The starting design is a 71-residue minibinder that lays its second strand along a strand of its target, a bacterial Lrp/AsnC family transcriptional regulator, and rests its third helix against a target helix. Nothing here has been assayed: all structures and binding effects are computed predictions.

Target sequence: MRLDRIDFDILRVLQEDARIANKELAARVGVAPSTCLERVRRLVRGGAIRGYRTEVDPRVLGIGLQAMMAIRLLQHARVSFEKLERELLALPEVVSVYLLTGAQDLLVHVAVRDVEHLRDLLQQMTARGDVAHVETSLVFEVARAQTLPNYCE

Starting binder: SLTEAVKSFLGRPPLLRRLIEDAAREAEVPVRIEIVGGYVGITAPDTTTAKNIERFIRALELLLEKAKENQ

Folding the sequences together gives this model.
């Protein structure tokens, strides 16, 4: 799917305010409302828009501690990262998983209630036959940009 | 919370670093500490033994609480 300038403008505005009314979005990108609506539908169908999310303050969900686990796998386990990624994301504590090159194979961002929960999660992960080493960094602040950079303009 | 306690000492970086170092020493868990621009990073390089991180965090919580009582 080739995107044009109007499509990129739609993507930018929606990343800043996903709840913008279609009429206002259309006005901001310079098209008729019906054209804007069809463009947005095409972006969803084509996979350019993967979904919409609400950002929530973790404290209101009882999340008292966050950590980043840097994991090195045993050599035999390094052949199926896709399966491991799915298994990790199935854990309720896992916020995101990063596959890396270098000294560590994975970074796993976790959100837990407290230190006992973190310990129990680490025990669960290190009991796996595929983990060689874990380095844990405490996460005190998470901040994310609203928009991804666009290098196609 | 631990996060709030640590952040309350960001205005006094040498004290915060010392408290983290003392907690690491008491727990016998080496840590790497970065305190930059009002942010703190604490990394335990070996948490393959899950109790290492628990021992460190509990020691840090105690030291932060004692330091707060003495302010």

Binder Ile42, Ala44 and Thr47 form backbone hydrogen bonds with target Leu138, Thr136 and Val134, respectively. Binder Thr3, Val6, Lys7, Val40 and Ile42 gather around target Phe140, while binder Ile53 and Ile57 cover a hydrophobic patch that includes target Val115, Leu118 and Leu122. Each variant makes swaps in the best binder so far, the parent sequence.

With Lys7Ser + Arg32Val, the binder is predicted to grip more loosely than the parent sequence. Lys7 in its first helix and Arg32 in its first strand form salt bridges with target Glu141 and Glu135. Short, neutral replacements cannot keep these, which may explain why no reliable binding arrangement emerges.

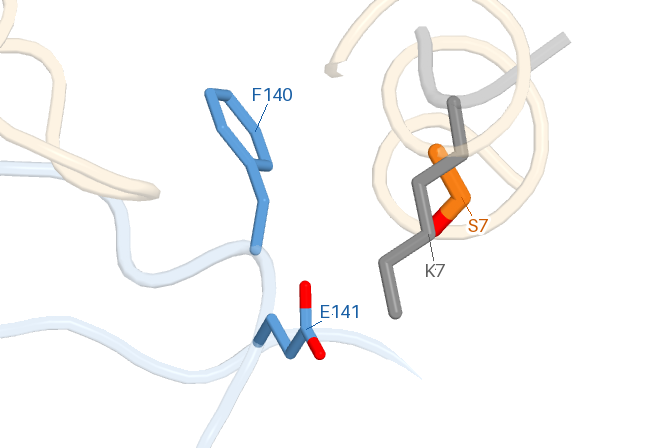
Lys7Ser beside target Phe140 and Glu141, with the old side chain gray, the new one orange and target residues blue. Throughout, dashed lines are the polar contacts of just the one model drawn; a bond that most other predictions lack is treated as absent in the text.

Calculations indicate that Thr43Tyr + Pro45Lys disfavors complex formation. Binder Thr43, on the pairing strand, hydrogen-bonds to target Ser137, and the backbone of loop residue Pro45 bonds to target His133. The variant's placement is uncertain, but tyrosine could crowd the strand while lysine loosens the loop.

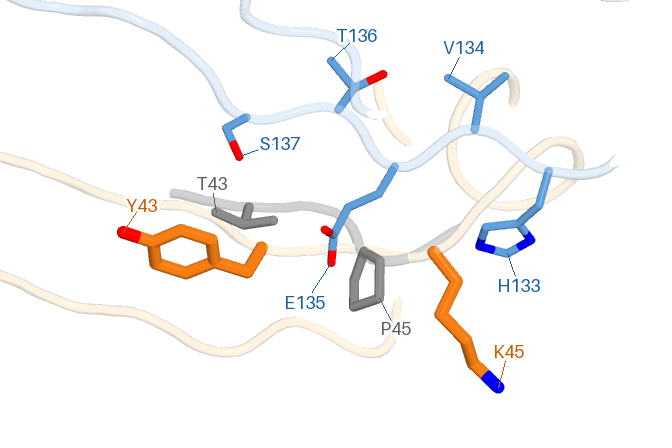
Thr43Tyr + Pro45Lys laid onto the parent's pose, along target His133 through Ser137.

For Pro30Lys + Tyr39Arg, predicted binding is roughly preserved. Binder Pro30 sits in a loop without lasting target contact, and Tyr39 in the second strand only grazes target Glu141, so there may be little to lose. The new complex is poorly defined, however, and the parent sequence stays.

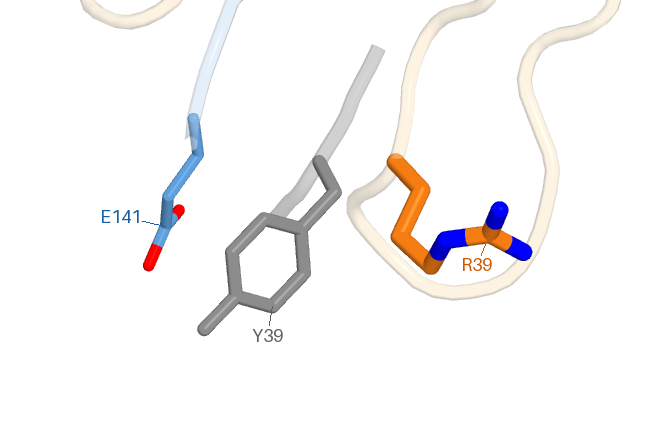
Tyr39Arg near target Glu141.

In terms of modelled binding, Val40Tyr + Thr48Val is a step backward. Binder Val40 lies against target Phe140, and loop residue Thr48 hydrogen-bonds to the backbone of target Val134. Added bulk or a missing hydroxyl could be responsible, though there is no dependable structure to check.

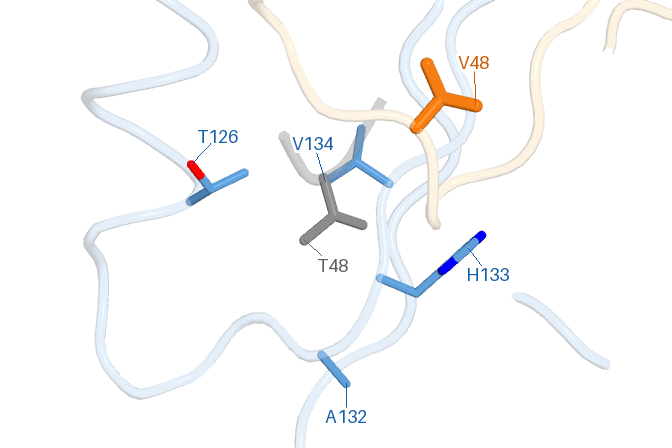
Thr48Val overlaid on the parent's pose, near target Ala132, His133 and Val134.

Following Tyr39His + Glu54Asp, the computed complex is about equally stable. Binder position 39 gives up its marginal contact. In the third helix, the shorter Asp54 still touches target Val115 and keeps the salt bridge to target Arg119, plausibly explaining the tolerance. The variant is not adopted.

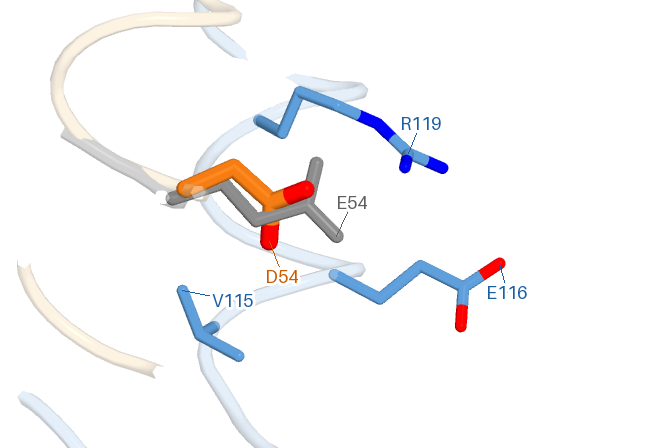
Glu54Asp with target Val115, Glu116 and Arg119.

Once Tyr39His + Val40Pro is made, the binder is expected to grip far more tightly, and this becomes the parent sequence. His39 has no persistent contact, while Pro40 takes over valine's place against target Phe140. Elsewhere, binder Ser1 and Thr3 engage target Gly64 and binder Leu2 meets target Val115, though some contacts lapse, including Thr3's with target Phe140. Proline may help reseat the binder's amino terminus, but neither swap is tested alone.

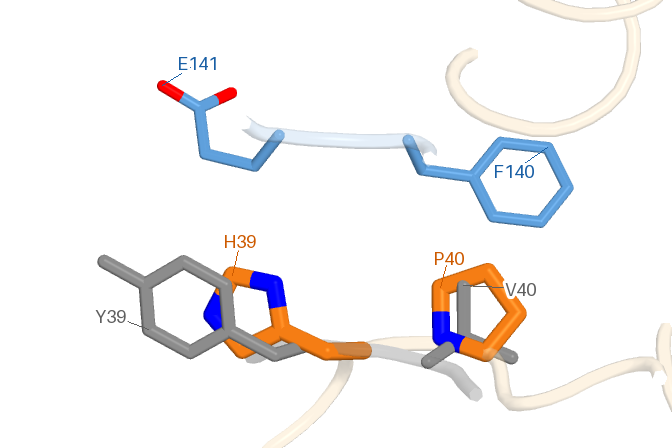
Val40Pro and Tyr39His beside target Phe140 and Glu141.

By calculation, Leu2Asp + Arg32Gln + Pro45Ile + Glu54His strongly disfavors the complex, leaving no clear binding mode. The swaps put a charge where leucine met target Val115, remove the loop proline, and give up the charged partners of target Glu135 and Arg119. Any of these could contribute.

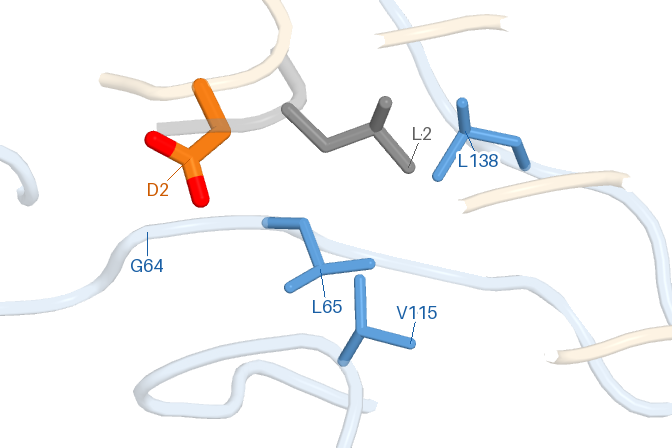
Leu2Asp among target Gly64, Leu65, Val115 and Leu138.

With Arg32Ile + Ala44Lys, predicted binding is greatly diminished. Isoleucine cannot form a salt bridge with target Glu135, and a long lysine may fit poorly where the binder's backbone pairs with target Thr136. The new contacts cannot be assigned reliably.

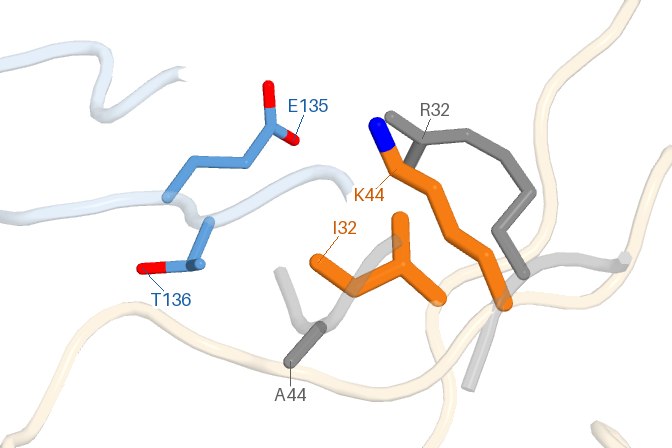
Ala44Lys and Arg32Ile superimposed on the parent's pose, by target Glu135 and Thr136.

For computed binding, Thr3Val + Val29Leu + Glu54Asp + Glu61Asn is a large step backward. In the parent sequence, Thr3 hydrogen-bonds to the backbone of target Gly64, both third-helix glutamates pair with target Arg119, and loop residue Val29 has no regular partner. Disturbed polar contacts are a possible cause, but the variant finds no convincing placement.

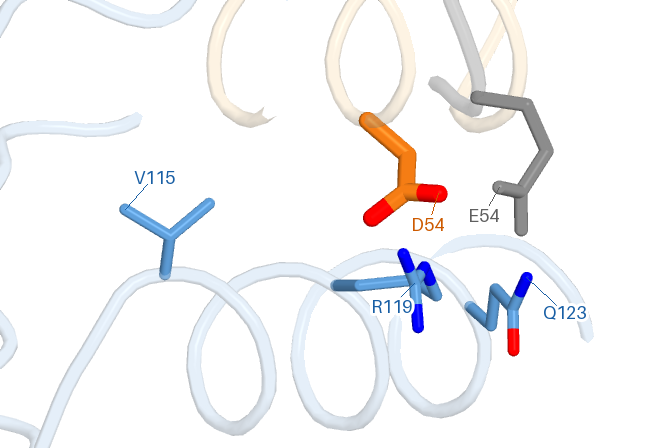
Glu54Asp laid onto the parent's pose, near target Val115, Arg119 and Gln123.

After Glu61Asn + Ala67Leu, the modelled complex is more stable, and both swaps are kept. Binder Glu61 paired with target Arg119 but also sat near the negative target Glu116. Neutral Asn61 hydrogen-bonds to that glutamate instead, probably easing repulsion. Leu67, farther along the helix, stays off the interface, while binder Ile53 gains contact with target Thr126. The swaps' separate contributions are unknown.

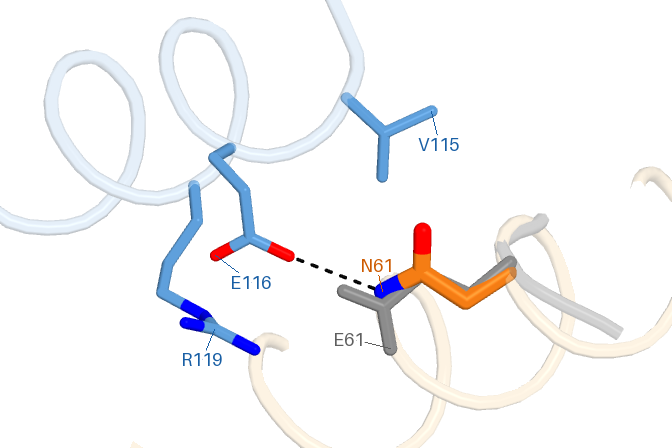
Glu61Asn with target Val115, Glu116 and Arg119.

With Pro40Val + Thr48Val + Glu54Ala + Asn61Glu, the predicted grip is far looser, and the geometry is unresolved. Besides restoring valine beside target Phe140, the swaps remove a hydroxyl near target Val134, strip the side chain that bonds to target Arg119 and Gln123, and return a negative charge near target Glu116. These costs may add up.

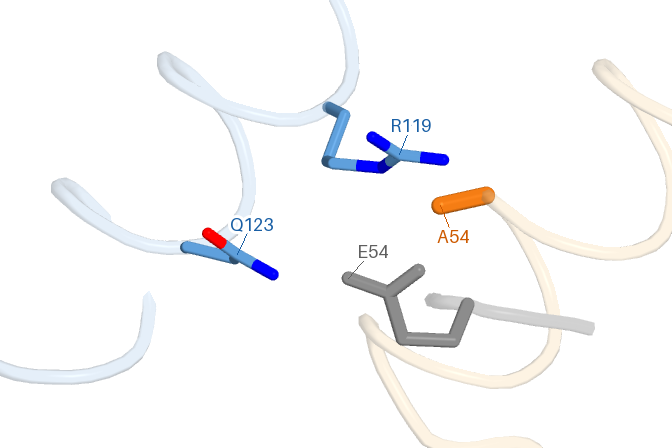
Glu54Ala overlaid on the parent's pose, facing target Arg119 and Gln123.

Calculations suggest that Thr47Trp + Phe56Glu heavily disfavors association. Binder Thr47 nestles against target Leu122 and hydrogen-bonds to target Val134 and Thr136, a niche probably too tight for tryptophan. Third-helix Phe56 also touches target Thr136, and glutamate trades its nonpolar ring for a charge. No trustworthy arrangement results.

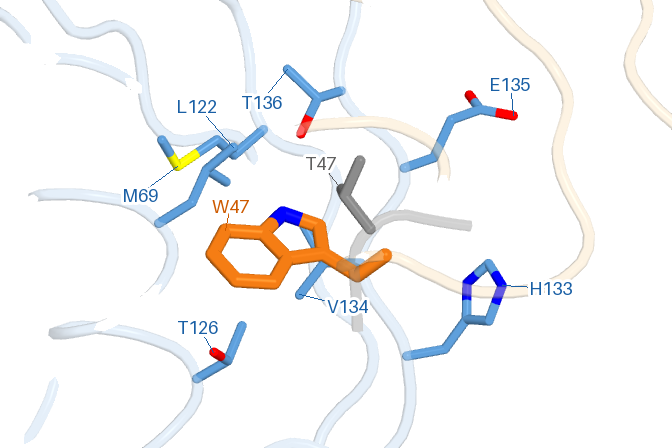
Thr47Trp placed on the parent's pose, amid target Met69, Leu122, Thr126 and His133 through Thr136.

For Ala44Leu + Ile57Tyr, modelled binding is diminished. Leu44 keeps the backbone bond to target Thr136. Tyr57 touches target Glu116 in place of Leu118, binder Phe56 moves its contacts from the target's strand to its helix, and binder Asn61 loses its hydrogen bond. The extra bulk seems to disturb the fit.

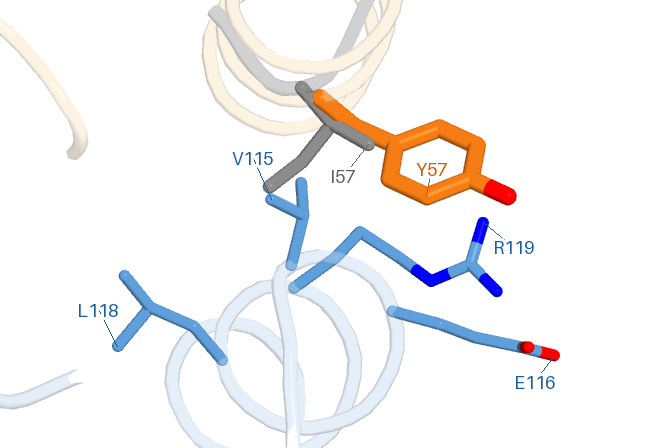
Ile57Tyr against target Val115, Glu116, Leu118 and Arg119.

In predicted binding, Ser1Gly + Glu54Phe is a major setback. The binder shifts, its terminal residue lets go of target Gly64, and Phe54 retains none of glutamate's contacts with target Arg119 and Gln123. A nonpolar ring is probably a poor match for that polar pair.

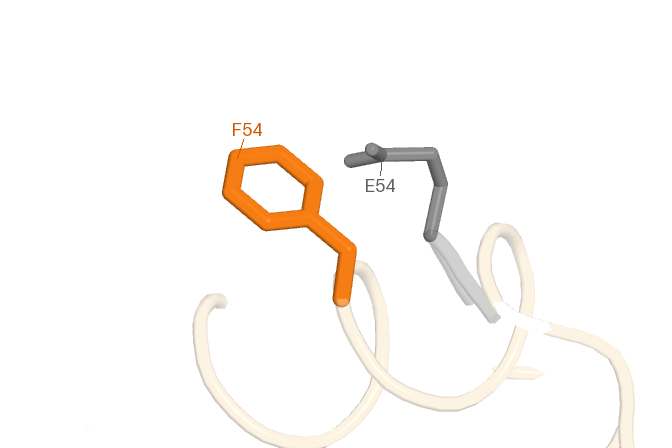
Glu54Phe with the old binder laid onto the new pose, and no target residue near enough to draw.

Following Glu54Thr + Asn61Ile, the computed complex is much less stable and has no well-defined structure. Threonine lacks the charge to pair with target Arg119, and isoleucine's side chain cannot hydrogen-bond to target Glu116, so the third helix likely loses polar anchoring.

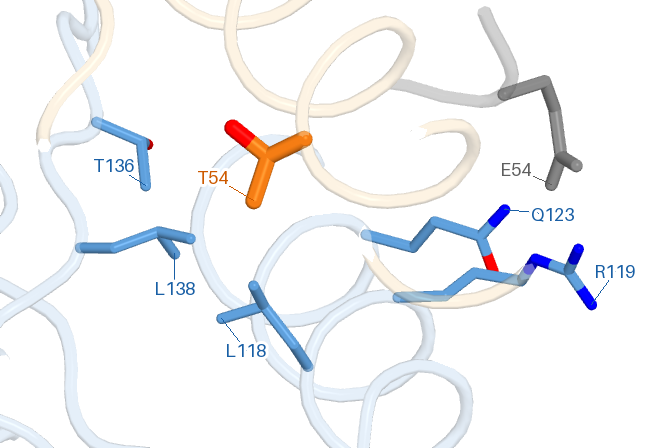
Glu54Thr superimposed on the parent's pose, near target Leu118, Arg119 and Gln123.

Once Asp46Pro + Glu54Ala is made, the binder is expected to hold far more loosely. Binder Asp46 only brushes target His133 and Val134, but proline could distort its loop, and alanine again forfeits the bonds to target Arg119 and Gln123. With the placement uncertain, both explanations are tentative.

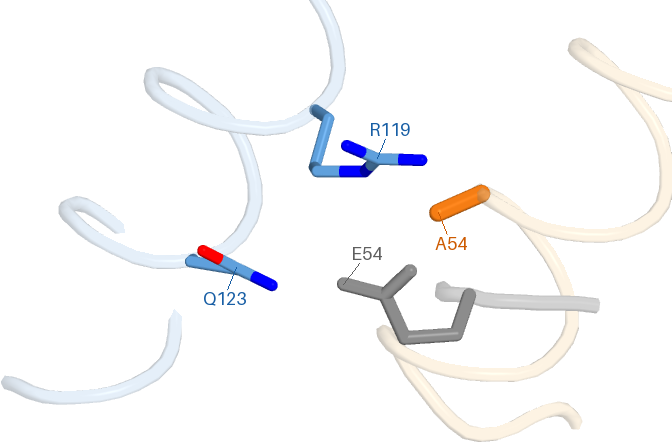
Glu54Ala laid onto the parent's pose, beside target Arg119 and Gln123.

As calculated, Thr3Asn + Asp46His + Glu54Asp + Leu60Asp strongly disfavors binding, and no credible fit appears. The swaps alter the loop and the partners of target Gly64 and Arg119. They also put a charge where third-helix Leu60 covers target Val115 and Leu138, potentially a costly burial.

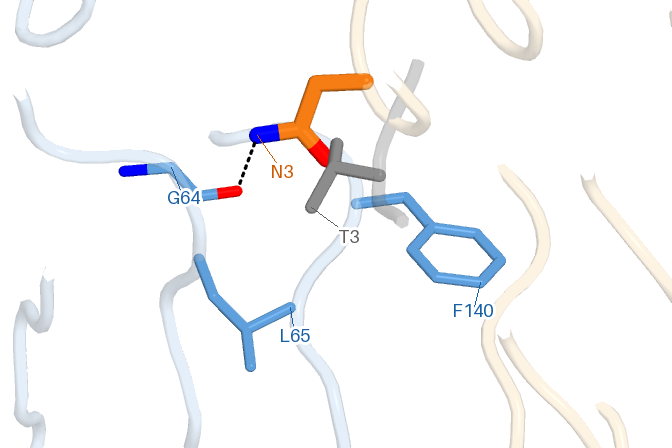
Thr3Asn near target Gly64, Leu65 and Phe140.

With Leu2Ile + Phe9His + Ala50Pro + Glu54Asp, predicted binding is enhanced, and all four swaps carry forward. Ile2 keeps target Val115 and adds target Leu65, suggesting a better hydrophobic fit. His9 and Pro50, in the first and third helices, make no lasting target contact. Asp54 retains the hydrogen bond to target Gln123 but loses the salt bridge, and binder Ile53 leaves target Thr126, so contacts only partly explain the gain.

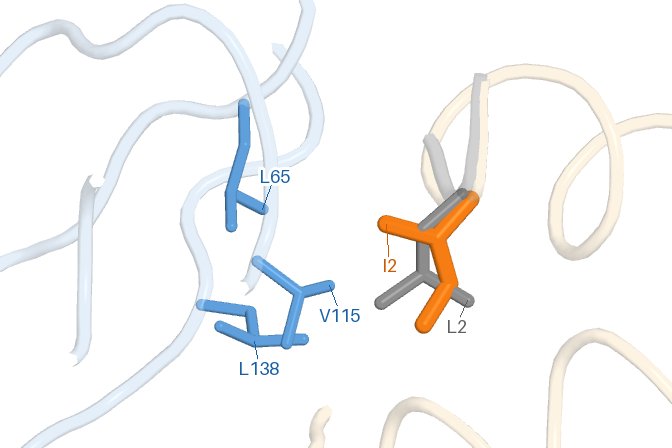
Leu2Ile among target Leu65, Val115 and Leu138.

In terms of modelled binding, Val36Arg + Pro40Val is an improvement, and both swaps are kept. Position 36 in the binder's first strand remains off the interface, Val40 meets target Phe140 as proline did, and binder Phe56 picks up target Leu138. The cause is unclear, but proline at 40 is evidently dispensable in this background.

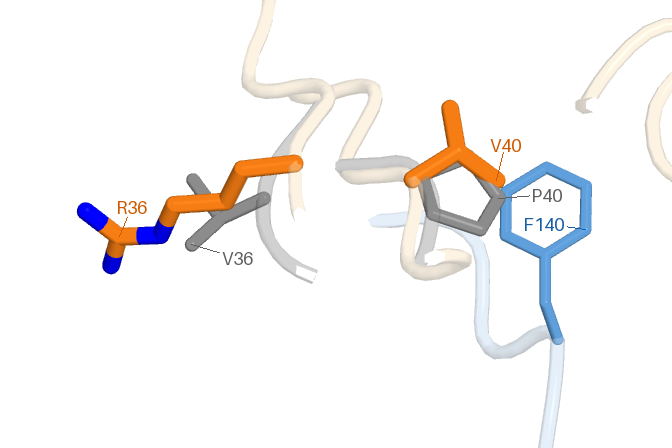
Pro40Val and Val36Arg, shown with target Phe140.

That variant is the best overall, predicted to bind far better than the start through a confidently modelled interface. Its net changes are Leu2Ile + Phe9His + Val36Arg + Tyr39His + Ala50Pro + Glu54Asp + Glu61Asn + Ala67Leu.

Final binder: SITEAVKSHLGRPPLLRRLIEDAAREAEVPVRIEIRGGHVGITAPDTTTPKNIDRFIRALNLLLEKLKENQ

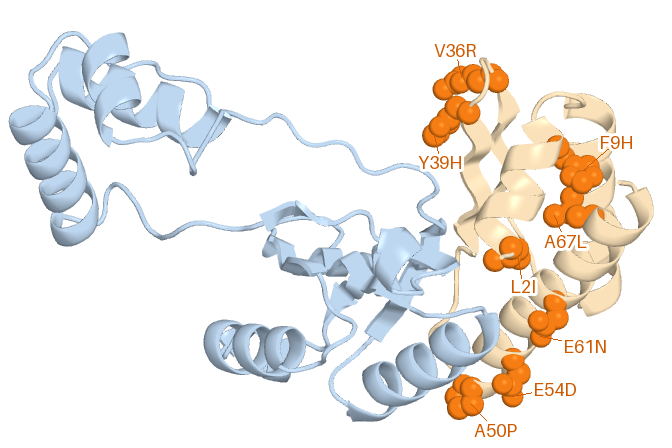
The final complex, with the target pale blue, the binder pale orange and side chains that differ from the start as orange spheres.

For this target, the predictions favor a binder that pairs with the exposed strand through the backbones of Ile42, Ala44 and Thr47, supported by small, hydrogen-bonding threonines at 43, 47 and 48. They favor compact nonpolar side chains around target Phe140, with valine or proline at binder position 40. Binder Ile2, Ile53, Phe56, Ile57 and Leu60 supply the hydrophobic cover for target Leu65, Val115, Leu118, Leu122 and Leu138.

Around that core, the favored designs keep binder Lys7 and Arg32 opposite target Glu141 and Glu135, Thr3 bonded to target Gly64, and neutral Asn61 beside target Glu116. They also keep an acid at binder position 54, facing target Arg119 and Gln123, and the final Asp54 bonds to both. Variants that drop this acid, crowd the paired strand or its loop, or put charges on the hydrophobic patch are all predicted to bind less well, although each of those swaps comes bundled with others.